# Mutating a minibinder against a Lapidilactobacillus hydrolase

The target is an alpha beta superfamily hydrolase from Lapidilactobacillus, or possibly one domain of it.

Target sequence: MKLLKLANGQRLAVVQQGQLTDQPLIFVNGFGSYKEIWTGQLEMLAQLPYRVIRYDFRGQGESAGQYAQTLDDLGDDLKGLIETLDFDRPPILVGHSMGCGVIWNMRHRHPEVHVKAIVFVDQPPKMISTPDWPYGFIGVNSENWLTTYAQKPKVRETLHGFVNQIFRPFSVAQTNAPFSRELGLPLLKNHFQADWRTTACHEQQPVLFVSAKQSPYYRPGYGAWVAAQNSAASQVLIADCGHDIMAEVPERFNQTLRHFLMKVR

Starting binder sequence: MTFEDFTKEELKIAAKVVIKIFRGEASKLTEEEKEVAEKLEKLEDTDKIIAFNIGNNASLNPEFREEIKKELKSGDYSKLFSLFFR

The two are predicted to dock like this:
Amino acid sequence: MKLLKLANGQRLAVVQQGQLTDQPLIFVNGFGSYKEIWTGQLEMLAQLPYRVIRYDFRGQGESAGQYAQTLDDLGDDLKGLIETLDFDRPPILVGHSMGCGVIWNMRHRHPEVHVKAIVFVDQPPKMISTPDWPYGFIGVNSENWLTTYAQKPKVRETLHGFVNQIFRPFSVAQTNAPFSRELGLPLLKNHFQADWRTTACHEQQPVLFVSAKQSPYYRPGYGAWVAAQNSAASQVLIADCGHDIMAEVPERFNQTLRHFLMKVR
Amino acid sequence: MTFEDFTKEELKIAAKVVIKIFRGEASKLTEEEKEVAEKLEKLEDTDKIIAFNIGNNASLNPEFREEIKKELKSGDYSKLFSLFFR
Repeated sequence: MKLLKLANGQRLAVVQQGQLTDQPLIFVNGFGSYKEIWTGQLEMLAQLPYRVIRYDFRGQGESAGQYAQTLDDLGDDLKGLIETLDFDRPPILVGHSMGCGVIWNMRHRHPEVHVKAIVFVDQPPKMISTPDWPYGFIGVNSENWLTTYAQKPKVRETLHGFVNQIFRPFSVAQTNAPFSRELGLPLLKNHFQADWRTTACHEQQPVLFVSAKQSPYYRPGYGAWVAAQNSAASQVLIADCGHDIMAEVPERFNQTLRHFLMKVR
Repeated sequence: MTFEDFTKEELKIAAKVVIKIFRGEASKLTEEEKEVAEKLEKLEDTDKIIAFNIGNNASLNPEFREEIKKELKSGDYSKLFSLFFR
């Protein structure tokens, strides 16, 4: 794999499809994931004028370097990727899970980086629940988060598993570059501590929250909470899937994504 | 130990074993299945990841289960291995 060298010296595995002058669309992975998780979107997007970009985080998948220690590391890399690819137009960003936190981090810390629109897949802007914020990671609150964040969830992440089209390339990526949860714990802790509610409520570009109605990790409603305070934001709930919406029900996810993309053209 | 050390029949049994384990049916393993489960424990870490991924996904996804059954019935185990050696 030939790696893309960023100005900050990071060398990332980046895969593209579409024409260089098409609307850029960047997918941002979740914790412990791989660029192959987005395989179910590629056929639909190939029929549309999008320059589709997928990449692996530093130190993970096919990318070089060491595991990120914070969302700042990954937000800086996302900024660096956008700058290095030198788009004719601001990109649309699609984040899944912790990848949403990467996008919020970049939007907060690097507001000079222009984006056209953002899709957030199954991630609230704050991971730790409080009496007035019930949308955090289920079972995690301000009293117990420090002793529980490192534990593997006891529930399965998916309701129905991945469709085979995505399972196969994802499993190959996972086998070729196994993720070390232990090496990822500093990043995970940083992700749990983050609160992006102010950033989300002040985002001026179009935002879509796509949430699983039966997510094993998050109770729905945080997208509506943001939309009540930010007219640029909206939400869609997708029934009968778990946390990995784009891999469990790619046809329904693609319909939702396509509709949003047409709306923000 | 790798999946290449398994016979074709042992690979069929291994698929059943990992699915039963993820369904919480480990107490229902036959004696033959227990022998294959012990062999699975001796796999190198990369092949254990393969077994875990197949078992987890197949326990939840009926269409995926049927696709795995078709690959096993074809007798072309290179398709099964192609999931995991590329």

All structures and binding outcomes here are computed predictions, not measurements.

## 1. E71N

Binder E71, on helix 4, forms a salt bridge with target R168. What does E71N do to the starting design, the first baseline?

Prediction: The modelled interaction gets much weaker, with no reliable placement of the binder, so the baseline stays. Shorter, uncharged asparagine probably cannot replace glutamate's attraction to arginine.

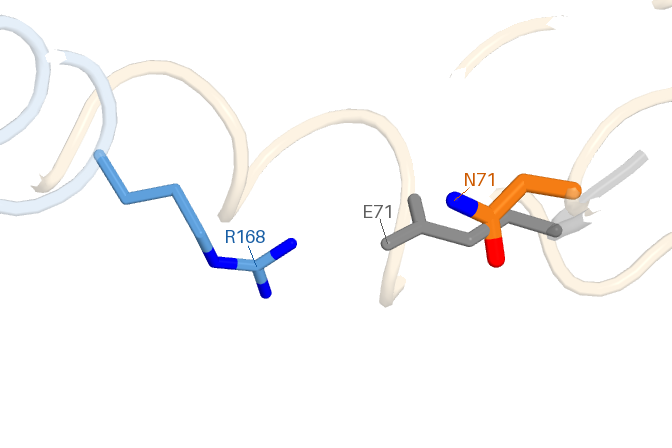
E71N near target R168, with the old side chain gray, the new one orange and the target blue. The close-ups each come from a single predicted structure, whose polar contacts are dashed; a bond that most other predictions lack is treated as absent in the text.

## 2. L60I, F64L, F84M

Binder L60 lies against target R156, H160 and G161, and binder F64 against target N164 and F167. Binder F84 has no consistent contact. What if all three become other hydrophobic residues?

Prediction: This mutant has a far weaker modelled interaction and is dropped. Its position is uncertain, and this mutant alone singles out no mutation.

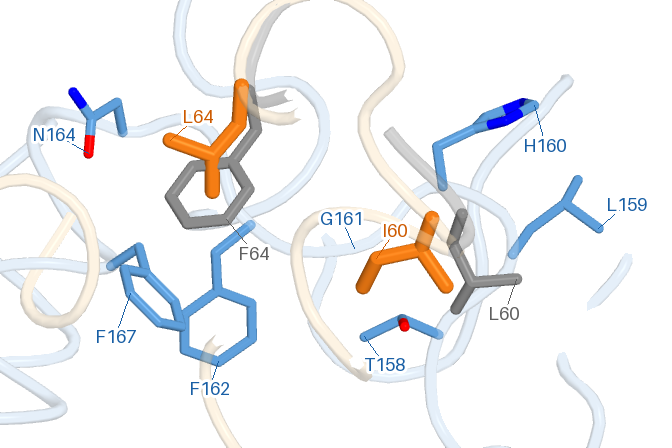
L60I and F64L beside target H160, G161, N164 and F167.

## 3. I50V, S59A, E67P

Binder I50 touches target T175, while binder S59 and E67 hydrogen-bond to target R156 and N164, respectively. How do these mutations fare together?

Prediction: The modelled interaction weakens sharply, leaving no trustworthy contacts, and the baseline holds. Losing the hydrogen-bonding side chains may contribute, as may proline's tendency to disrupt helices.

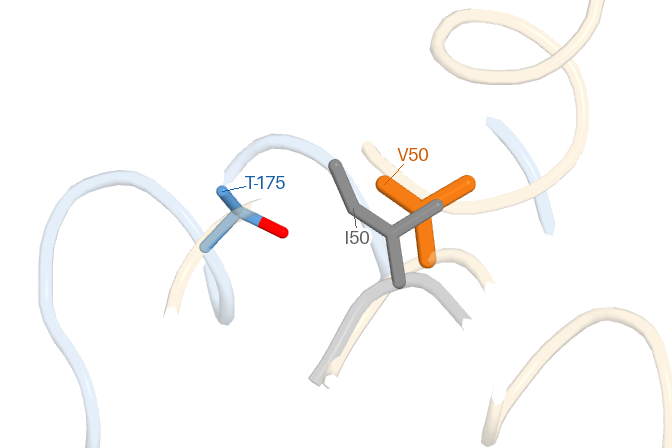
I50V beside target T175.

## 4. I49V, S59A, E67D

Binder I49 rests on target P178, with binder S59 and E67 bonded as before. What follows from shortening all three?

Prediction: The modelled interaction is much weaker and the arrangement unclear, so nothing is kept. Aspartate preserves the charge but may lack reach. S59A, shared with mutant 3, is another suspect but is not isolated.

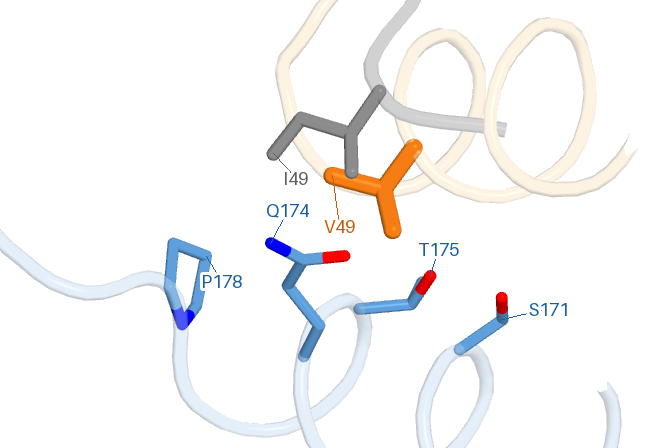
I49V near target T175 and P178.

## 5. L60I

Binder L60, on helix 3, meets the target loop at R156, H160 and G161. What does L60I do alone?

Prediction: It makes the modelled interaction far weaker and is discarded. No dependable complex emerges. Isoleucine branches closer to the backbone, so shape seems to matter beyond hydrophobicity. This mutation could suffice to explain mutant 2.

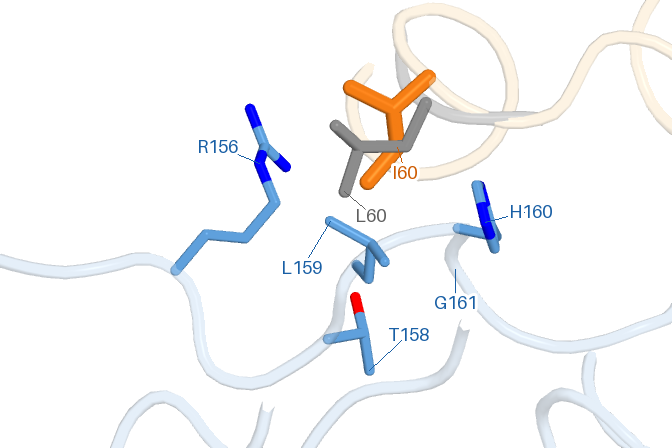
L60I beside target R156, H160 and G161.

## 6. F22Y, I50A, F64M

Binder F22, on helix 1, makes a backbone hydrogen bond with target R156. Binder I50 touches target T175, and binder F64 touches target N164 and F167. What happens when all three change?

Prediction: The modelled interaction gets stronger, and this mutant becomes the baseline. Binder Y22 keeps the bond and also leans against target R156. Binder A50 only grazes target T175, while binder M64 retains contact with target F167. Elsewhere, binder N61 loses its bond to the target H160 backbone. The added packing or methionine's flexibility may outweigh the losses, but no mutation can be credited alone.

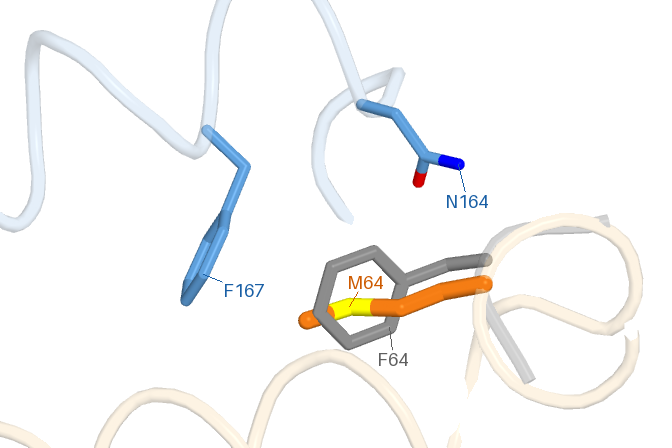
F64M beside target N164 and F167.

## 7. I54L, N56D

On helix 3, binder I54 contacts target F167, and binder N56 hydrogen-bonds to target R156. What do leucine and aspartate do here?

Prediction: Together they strengthen the modelled interaction, and both join the baseline. Binder L54 still meets target F167, while binder D56 forms a salt bridge and a backbone hydrogen bond with target R156. Pairing opposite charges is a plausible reason, though leucine's shape may also contribute.

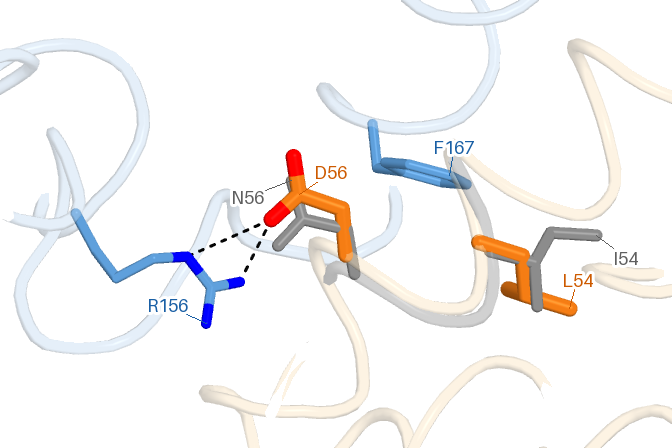
N56D and I54L with target R156 and F167.

## 8. Y22S, E67I, L83F

Binder Y22 bonds to and rests against target R156. Binder E67 now only brushes target N164, and binder L83, on helix 5, touches target S171. How does this mutant compare?

Prediction: Its modelled interaction is far weaker, with no settled binding position, and it is set aside. Serine may forfeit the ring's packing, or phenylalanine may crowd the target helix.

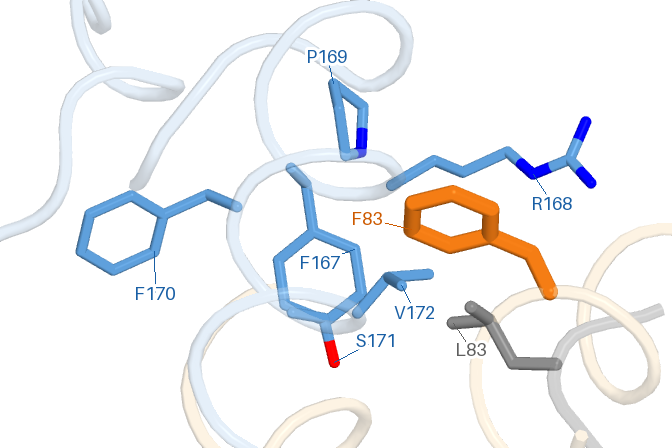
L83F near target F167, R168 and S171.

## 9. L54F, L60M, M64N

Binder L54 touches target F167, binder L60 touches target R156 and H160, and binder M64 now touches target N164 and F167. What comes of replacing all three?

Prediction: The modelled interaction weakens greatly, so the baseline stands. Disturbed packing at either leucine is plausible, but without reliable contacts the cause stays open.

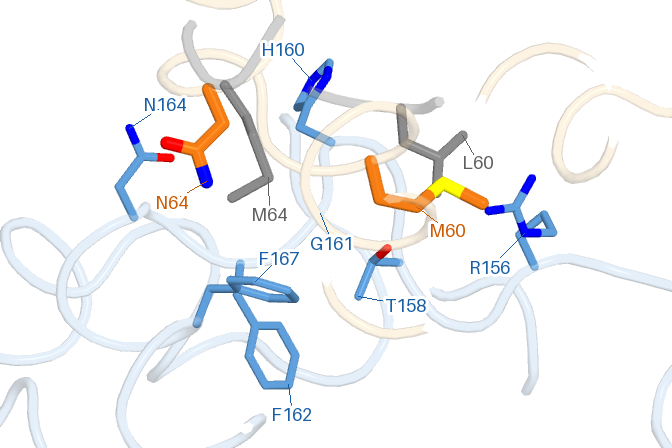
L60M and M64N near target R156, H160, N164 and F167.

## 10. N61I, K79Q

In the binder's loops, N61 hydrogen-bonds to the target F162 backbone, and K79 makes a backbone hydrogen bond with target R168. What is the effect of mutating both?

Prediction: A much weaker modelled interaction results, with uncertain geometry, and neither mutation is kept. Isoleucine's side chain cannot hydrogen-bond, which makes N61I the likelier cause, though an unproven one.

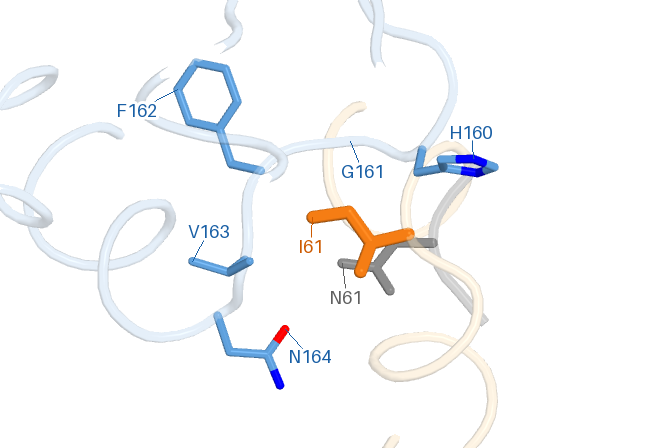
N61I beside target H160 and F162.

## 11. M64T

Binder M64, on helix 4, lies against target N164 and F167. What does a small, polar threonine do in its place?

Prediction: The modelled interaction grows stronger, and M64T enters the baseline. Binder T64 trades the packing for a hydrogen bond to target N164. Binder N53 gains a bond to target S171, binder L60 regains target G161, and binder N61 again bonds to the target H160 backbone, while binder N57 loses packing against target F162. The smaller side chain may let its neighbours settle more snugly.

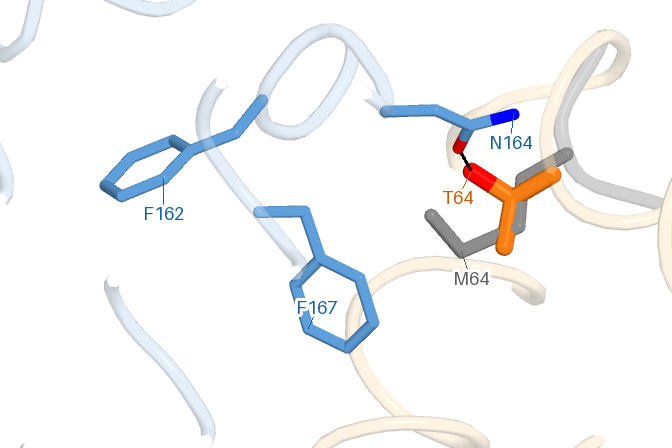
M64T with target F162, N164 and F167.

## 12. N57T, L80A

Binder N57 sits against target G161 and F167 and hydrogen-bonds to the target F162 backbone. Binder L80 also touches target F167. What if they become threonine and alanine?

Prediction: The modelled interaction becomes far weaker, without a credible complex, and the baseline is retained. Threonine may not reach the backbone, and alanine may leave a gap beside the ring.

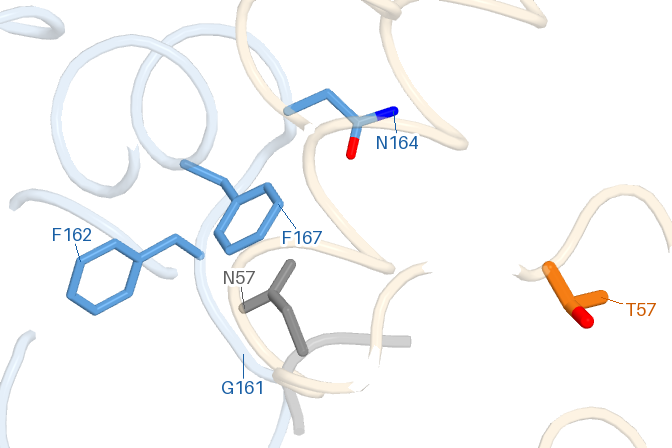
N57T near target G161, F162 and F167.

## 13. N57D, R86E

Binder N57 bonds to the target F162 backbone, and the binder's terminal R86 hydrogen-bonds to target T175. How does making both acidic play out?

Prediction: It greatly weakens the modelled interaction, leaving the contacts unresolved, and the mutant is dropped. Aspartate lacks asparagine's hydrogen-bond donor, which may matter, but so may the charge reversal in R86E.

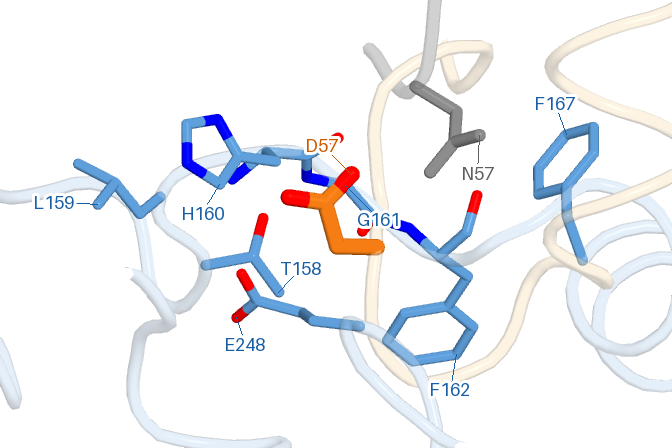
N57D near target G161, F162, F167 and E248.

## 14. L60N

Binder L60 nestles against target R156, H160 and G161. What happens with a polar residue of similar size?

Prediction: The modelled interaction gets much weaker and the binder finds no clear position, so leucine stays. Taken with L60I, this suggests that the target loop favors both leucine's shape and its nonpolar surface.

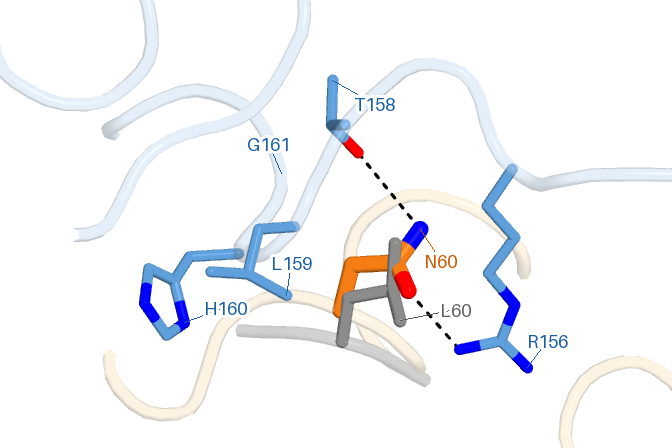
L60N beside target R156, H160 and G161.

## 15. N53K, L54A, N61K

Binder N53 hydrogen-bonds to target S171 and Q174 and, like binder L54, touches target F167. Binder N61 bonds to the target backbone at H160 and F162. What do two lysines and an alanine do?

Prediction: They give a far weaker modelled interaction, with no dependable arrangement, and are discarded. Long, charged lysines probably cannot reproduce the amides' bonds, and alanine offers less packing.

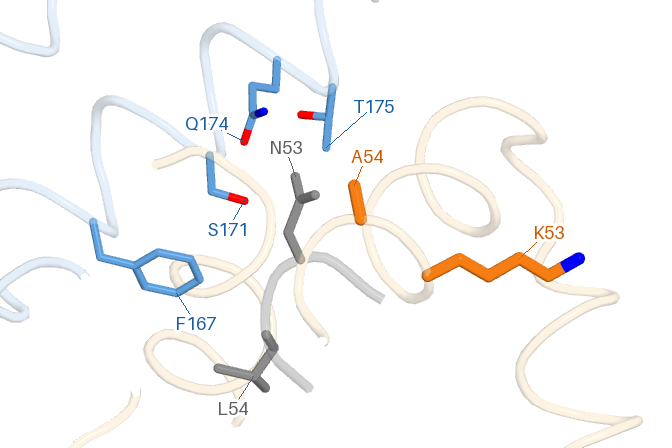
N53K and L54A near target F167, S171 and Q174.

## 16. I49V, L54F

Binder I49 contacts target T175 and P178, and binder L54 contacts target F167. What if the first shrinks and the second grows?

Prediction: The modelled interaction weakens steeply, the placement is doubtful, and the baseline remains. Lost packing or crowding could be responsible. Each mutation appears in an earlier discarded mutant, but neither is tested alone.

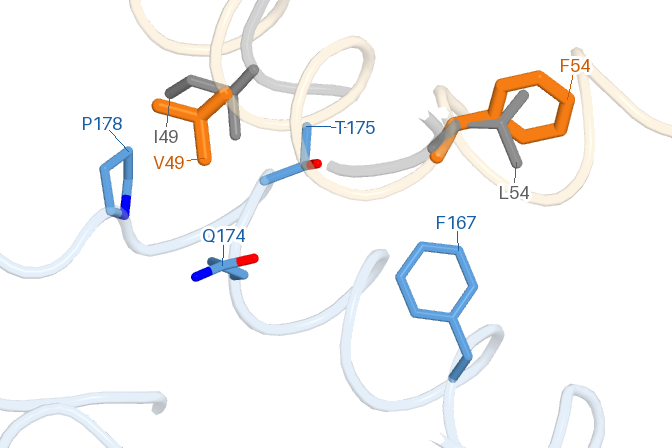
I49V and L54F near target F167, T175 and P178.

## 17. N53F, N57L, N61I

Binder N53 hydrogen-bonds to target S171 and Q174, while binder N57 and N61 bond to the target loop's backbone. What if all three turn hydrophobic?

Prediction: The modelled interaction is much weaker, with no convincing complex, and the mutant is not kept. None of the new side chains can form those bonds, which likely explains the loss.

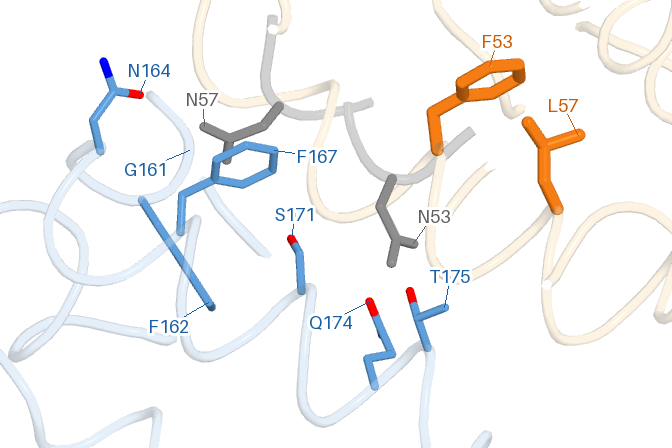
N53F and N57L near target F162, F167, S171 and Q174.

## What the predictions favor

The best design is mutant 11, carrying F22Y, I50A, I54L, N56D and F64T relative to the start. Its modelled interaction is far stronger than the starting design's, and its interface is confidently predicted.

Final binder sequence: MTFEDFTKEELKIAAKVVIKIYRGEASKLTEEEKEVAEKLEKLEDTDKIAAFNLGDNASLNPETREEIKKELKSGDYSKLFSLFFR

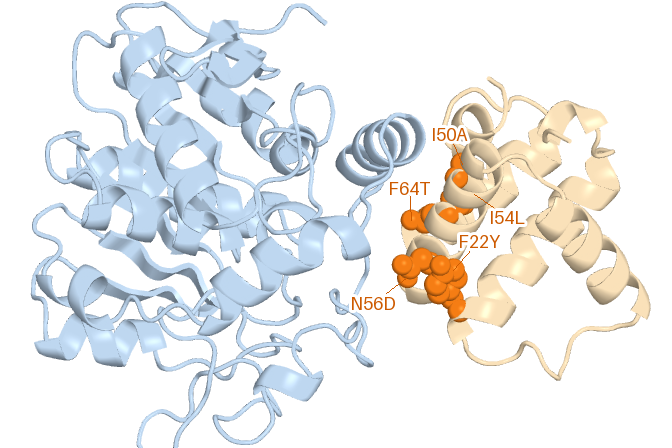
The final complex, with the target pale blue, the binder pale orange and side chains that differ from the start as orange spheres.

Around target R156, the predictions favor an aromatic binder Y22, an acidic D56 and the hydroxyl of S59. Along the target loop from H160 to F162, they favor binder L60 for packing and the amides of N57 and N61 for bonds to the backbone.

On the target helix, F167 is met by binder L54, L80 and L83, while target N164 suits a small, hydrogen-bonding binder T64. Binder N53 supplies an amide for target S171 and Q174, and hydrophobic binder I49 covers target T175 and P178.

The clearest mutations to avoid are E71N, L60I and L60N, each of which greatly weakens predicted binding alone. The predictions also disfavor L54F, I49V, S59A and replacing binder N53, N57 or N61, although that evidence comes only from combined mutations.